Designing a minibinder against an S24 family peptidase

The target is an S24 family peptidase from Neisseriaceae, possibly a single domain of it. Its site is a largely nonpolar patch of strands and loops with charged edges.

Target sequence: MCNNKGCSKSDDPSGDHIRFERLDVIAALGDGYINNETAEVVDFVHVDKAWAREKLGGNLSRIQVITARGDSMQGTIEDGDVLFVDTSVRSFEGEGVYLLSFADGLKAKRLQASVSGGLLVISDNPLYRTETIENDKLEKLIICGKVRGAWHLSGF

Starting binder, 68 residues with two helices: SSALIMLEILEEHHQAVQERLVRKLFRKLRENSDGSREVKREIVREFLEEYRKAQEFYKAIRAAILAQ

The predicted pose of the binder on its target:
């Protein structure tokens, strides 16, 4: 509910929207992108309540909104997309896009069960290699949440 | 019996610890949203350290219970 400057600037006369604080977690993408800014700007995403309940589930306090950076999921998630992450998901629960923690940051990747056992860690951009995590190394995979939805904004 | 009860308690505790650590991670990222990339990287690194320590504790206690 609270932001760094308080909540007085928000005006929602219909009461039909929920405000999420959007985080830019650029270090989490591990991409070699260079920019001159050391600080990231946080803003807000306003979401229709009906859509949020249907798409994101009943406990919206566990949803974290982040900005996607990089191109490893291109085709599914584009640079700059808004991701809605269900942080109550901490283990593999079937094929989907998950937010994972690596030594160089948080990354969105597709997880899929391997036919031979273990998990496939898939970048949806085919220029990136799929990695296999064997059954005896699954505990090293740290799942921070599951991506429930993404908002893509096409530039014109 | 008592081992099974202890394992159930351990599992519930471990899941609660993992949830707390993930919530702490995002809370710290939110509190430092205007910080440098280096600050954010350090926050993730600290999370990884804490998460892995919790995994080691869980594995050690589970092994001790099963050895009974």

Every structure, gain, loss and tie described here is a computational estimate, not a measurement. Mutated residues always belong to the binder, and the partners they touch belong to the target.

Leu48, on the second helix, rests against the target's Ser101, Ala103 and Ile142, while Phe57 has no lasting partner. Does Leu48Glu + Phe57Arg hurt binding? No, it is predicted to help, and becomes the running best. Glu48 hydrogen-bonds to Ser101 and the backbone of Phe102 and Asp104, which may outweigh its nearness to Asp104's negative charge. Arg57 finds no steady partner, though its contribution cannot be separated.

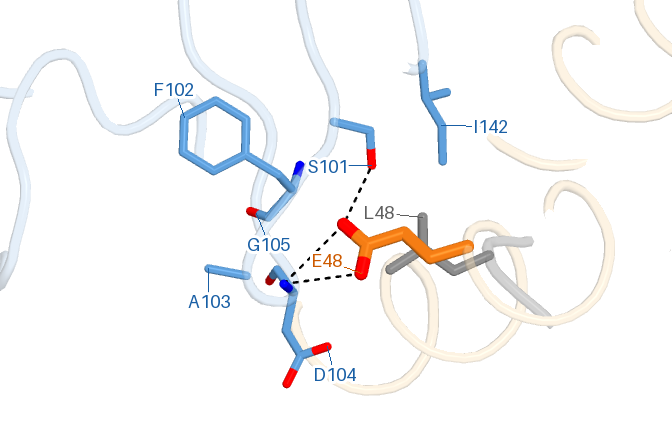
Leu48Glu beside Ser101, Phe102 and Asp104, with the old side chain gray, the new orange and target residues blue. Only one of the repeated predictions is pictured each time, with dashes for its possible hydrogen bonds; only those that persist from model to model count as bonds in the text.

Arg30, on the first helix, touches Glu21, Leu23 and Gln64; Ser33, in the loop, grazes Glu40 and Val42; Lys59 pairs with Glu139. How does Arg30Gln + Ser33Ala + Lys59Arg compare with the running best? Its predicted affinity falls far short. Arg59 keeps its pairing, but Gln30 loses the Glu21 salt bridge and Gln64 hydrogen bond, a plausible cost.

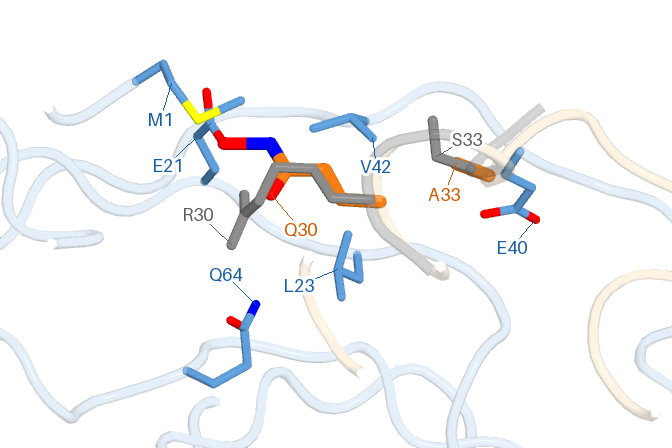
Arg30Gln + Ser33Ala near target Glu21, Leu23, Glu40, Val42 and Gln64.

Phe26 lies against Gln64, Thr87 and Leu99, and Val44 against Asp104, Gly105 and Leu106. Would Phe26Asn + Arg30Asn + Val44Gln bind more weakly or more strongly? Far more weakly, by prediction. No reliable bound arrangement emerges, perhaps because so much nonpolar surface disappears.

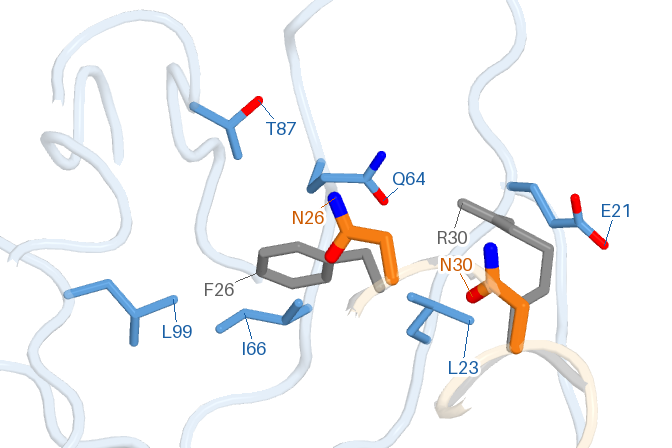
Phe26Asn + Arg30Asn overlaid on the earlier pose, near target Glu21, Gln64 and Leu99.

Phe47 covers Ser101, Ile142 and Cys144, whereas Gly35 has no regular contact. Does Phe26Leu + Gly35Gln + Phe47Pro damage the interface? Yes, predicted binding suffers greatly, and the binder's placement becomes uncertain. Two aromatic rings are gone, and proline may disrupt the second helix.

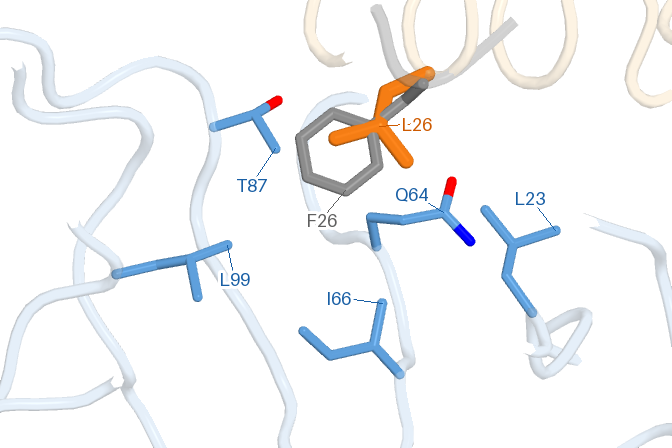
Phe26Leu near target Gln64, Thr87 and Leu99.

Glu19 forms a salt bridge with Arg62, and Glu48 holds its hydrogen bonds around Ser101. Does Glu19Gln + Glu48Tyr hurt binding? Yes, severely in the model, which finds no dependable complex. Glutamine lacks the charge for that bridge, and tyrosine may be too bulky beside Ser101.

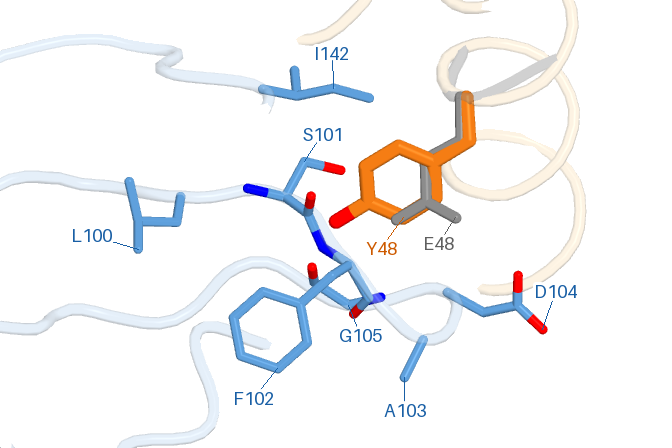
Glu48Tyr overlaid on the earlier pose, near target Ser101, Phe102 and Ile142.

Tyr51 leans on Ile142, while Glu19 and Lys59 pair with Arg62 and Glu139. How does Glu19Trp + Tyr51Met + Lys59His measure up? Its computed binding is far below the running best. New contacts cannot be trusted, but giving up charge pairs at both edges is a likely burden.

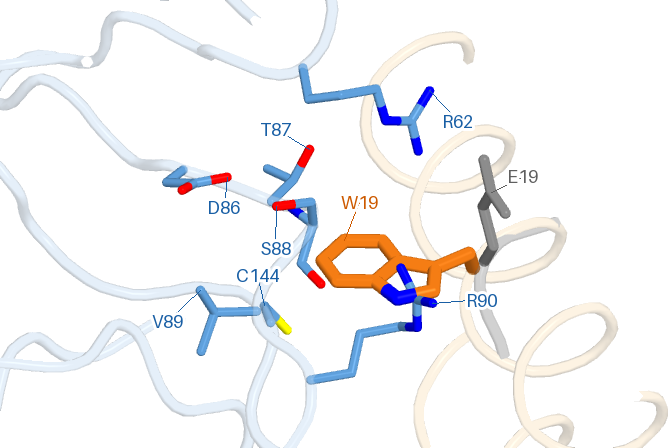
Glu19Trp overlaid on the earlier pose, near target Arg62 and Arg90.

Would Val44Ala + Tyr51Ala, trimming side chains that meet Leu106 and Ile142, weaken or strengthen binding? The prediction is much weaker, with no settled placement. Alanine favors helices, but probably leaves these surfaces poorly covered.

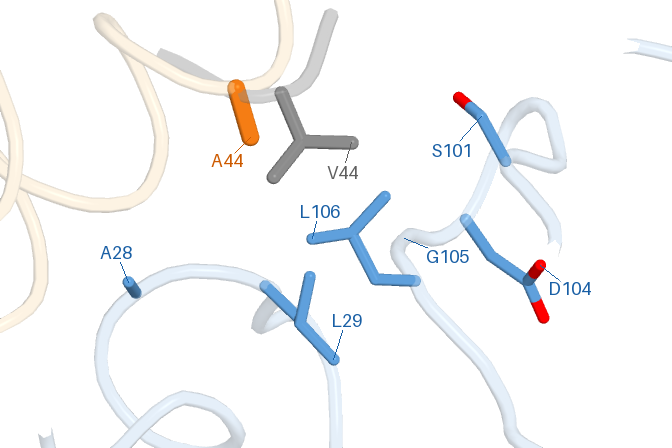
Val44Ala near target Asp104, Gly105 and Leu106.

Lys40 touches Ile26, and both Phe47 and Glu48 meet Ser101 and Ile142. Does Lys40Tyr + Phe47Tyr + Glu48Asp harm the interface? Yes, modelled binding suffers heavily, and no clear docking remains. Even conservative changes may matter: aspartate has less reach, and Tyr47 brings a hydroxyl to a largely nonpolar spot.

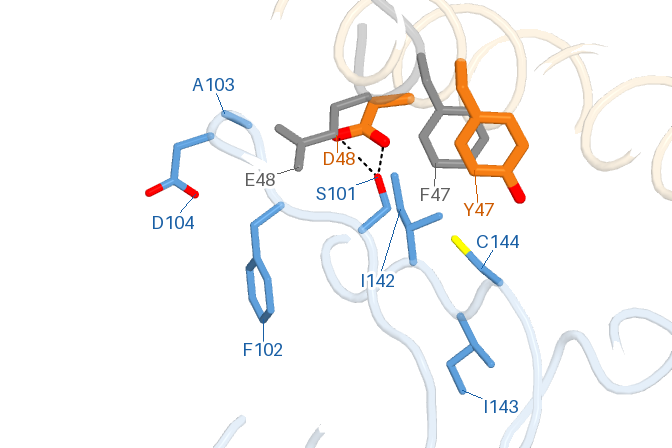
Phe47Tyr + Glu48Asp near target Ser101, Ile142 and Cys144.

Ser33 skims Glu40 and Val42, and Arg37 rests on Ile26 and Tyr33. Does Ser33Thr + Arg37Gln hurt? No, predicted binding is essentially unchanged, and the running best stays. Thr33 settles against Val41 and Val42 while Gln37 only brushes Ala39, so gain and loss may cancel.

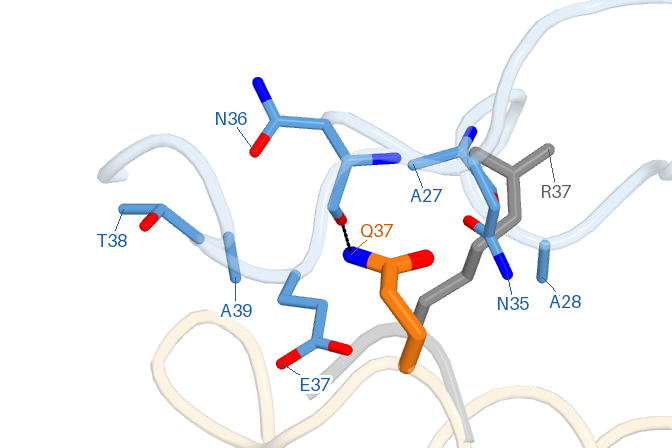
Arg37Gln near target Ala28, Thr38 and Ala39.

Gln15 just reaches Arg90, and Glu48 sits near the like charge of Asp104. How does Gln15Lys + Glu48Gln compare? It falls short in predicted affinity. Lys15 gains a backbone hydrogen bond with Arg90, and Gln48 still bonds to Ser101 and Phe102, but no longer to Asp104's backbone. The binder's Val44 and Arg45 also lose packing there, which may outweigh any relief from repulsion.

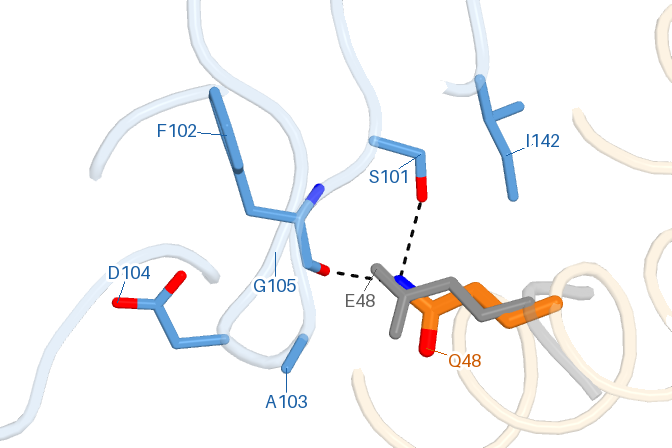
Glu48Gln near target Ser101, Phe102 and Asp104.

Glu19 pairs with Arg62 alone, and Lys40 lies on Ile26. Would Glu19Asp + Lys40Leu bind more weakly or more strongly? More strongly, by prediction, and both mutations are carried forward. Asp19 bridges Arg62 and Arg90, while Leu40 only grazes the target's Ala28 and Leu29. The shorter acid may fit better between the arginines, though neither mutation is tried alone.

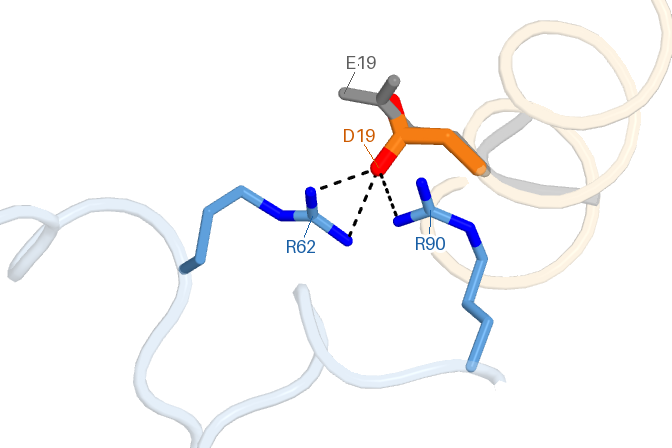
Glu19Asp with target Arg62 and Arg90.

Gly35 now brushes Glu37, Arg41 touches Asp104 and Ala103's backbone, and Val44 meets Asp104 and Gly105. Does Gly35Lys + Arg41Lys + Val44His damage the interface? No, binding is expected to benefit, and this becomes the running best. His44 hydrogen-bonds to Ser101 and Phe102's backbone and, like Lys41, presses against the target's Leu29; Lys35 makes only glancing contacts. A ring that both packs and bonds plausibly suits this spot, but the gain belongs to the three together.

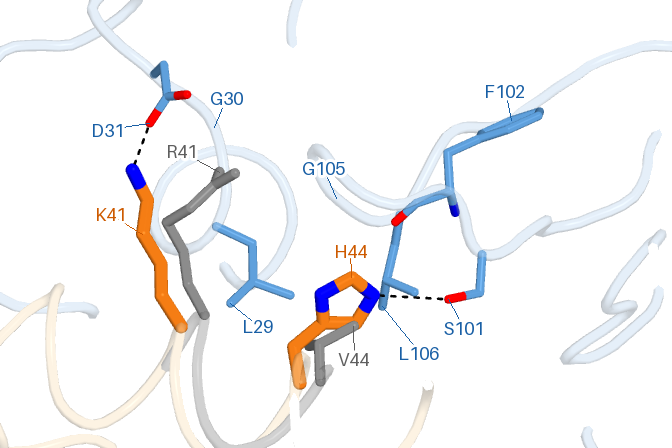
Arg41Lys + Val44His near target Leu29, Ser101 and Phe102.

Arg30 now touches Leu23 and bonds to Gln64, while Glu48 bonds to Ser101. Does Arg30Glu + Glu48Ala hurt binding? Yes, the predicted loss is large. The binder shifts, both hydrogen bonds vanish, and Glu30 lies near the target's Glu21, which probably repels it.

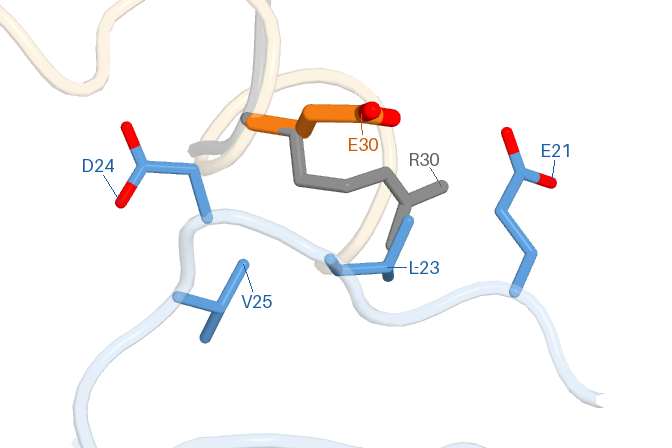
Arg30Glu near target Glu21 and Leu23, with the old binder overlaid on the new pose.

Leu25 lightly contacts Leu106 and Cys144, and Phe26 now covers both, along with Gln64, Thr87 and Leu99. Where does Leu25Val + Phe26His stand against the running best? Far behind in computed binding, with no trustworthy arrangement. Histidine is probably too small and polar to replace phenylalanine here.

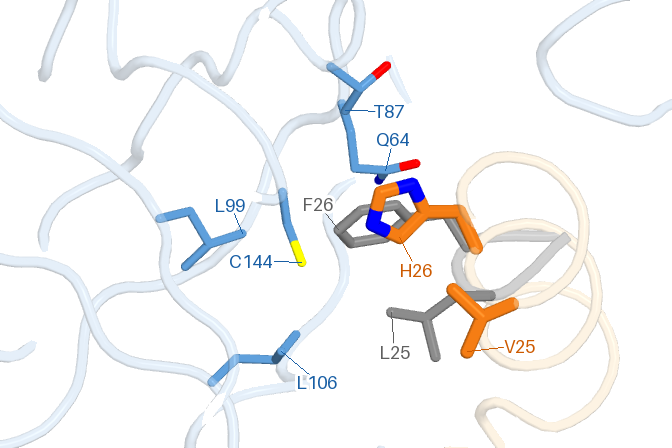
Leu25Val + Phe26His overlaid on the earlier pose, near target Leu99, Leu106 and Cys144.

The binder's Val22 and Leu29 rest on Cys144 and Val25, respectively. Would Val22Leu + Leu29Arg loosen or tighten binding? The model has it loosening greatly. Both contacts survive and Leu22 adds Thr87, yet the binder shifts and its Arg30 loses the bond to Gln64. Larger side chains may push the first helix out of place.

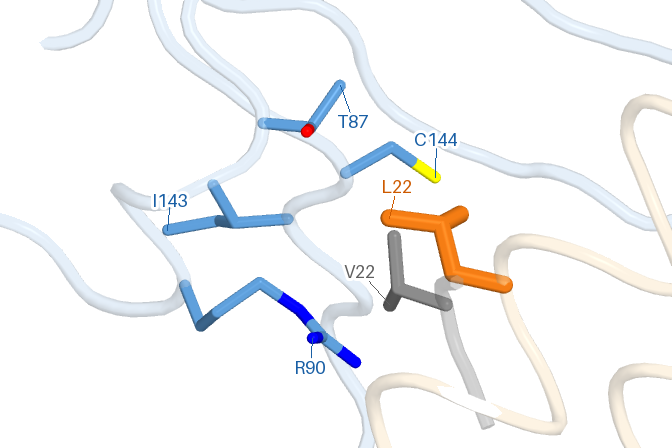
Val22Leu near target Thr87 and Cys144.

Neither Arg27 nor Ser36 touches the target consistently. Does Arg27Asn + Ser36His impair the interface? Yes, predicted binding suffers. Neither replacement gains a partner, and although the binder's Arg23 loses packing against Arg62, the contacts do not readily explain the drop.

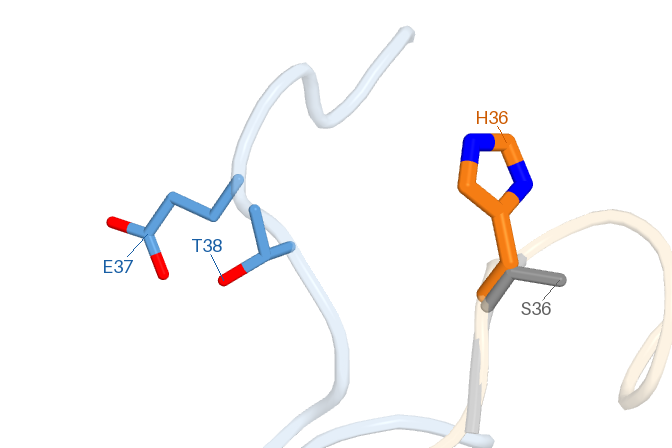
Ser36His near target Glu37 and Thr38.

Phe26 spans the patch around Leu99, Leu40 now meets Ala39, and Glu48 bonds to Ser101. Does Phe26Leu + Leu40Phe + Glu48Lys hurt binding? Yes, by a wide predicted margin. Phe40 reaches Ile26, but Leu26 merely skims its neighbors, and Lys48 rests on Ile142 without the Ser101 bond. Either loss could contribute.

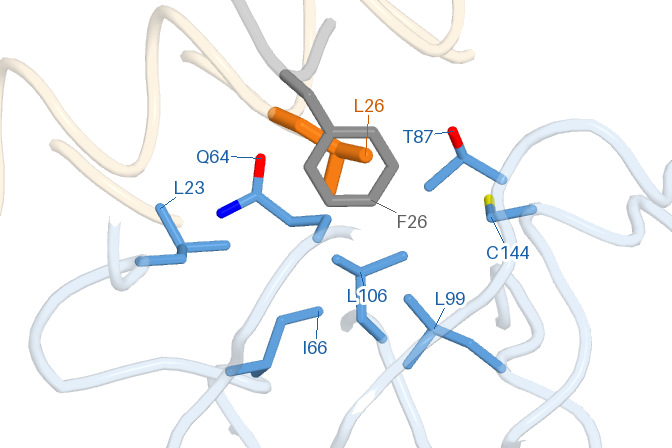
Phe26Leu near target Gln64, Leu99, Leu106 and Cys144.

The overall best design carries Glu19Asp + Gly35Lys + Lys40Leu + Arg41Lys + Val44His + Leu48Glu + Phe57Arg. It is predicted to bind far better than the start, through a confidently modelled interface.

Final sequence: SSALIMLEILEEHHQAVQDRLVRKLFRKLRENSDKSREVLKEIHREFEEEYRKAQERYKAIRAAILAQ

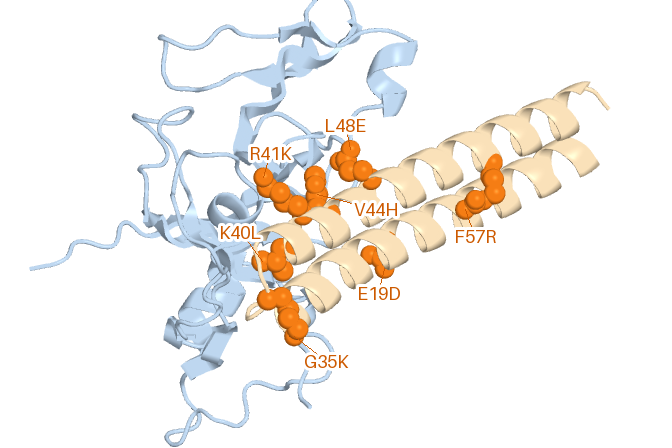
The final complex, with the target pale blue, the binder pale orange and the changed side chains as orange spheres.

So what does this target want? On the binder's first helix, the predictions favor a short acid at 19 between the target's Arg62 and Arg90, compact valine at 22, phenylalanine at 26 over Leu99 and Leu106, and arginine at 30 reaching Gln64. On the second, they favor histidine at 44 and glutamate at 48 bonding to Ser101, aromatic rings at 47 and 51 against Ile142, and a positive charge at 59 beside Glu139.

They disfavor variants that shrink those rings or make them more polar, put proline in a helix, add bulk at 22 and 29, place an acid near the target's Glu21, or replace the binder's Glu48. Because every variant combines mutations, each single-position preference remains an inference.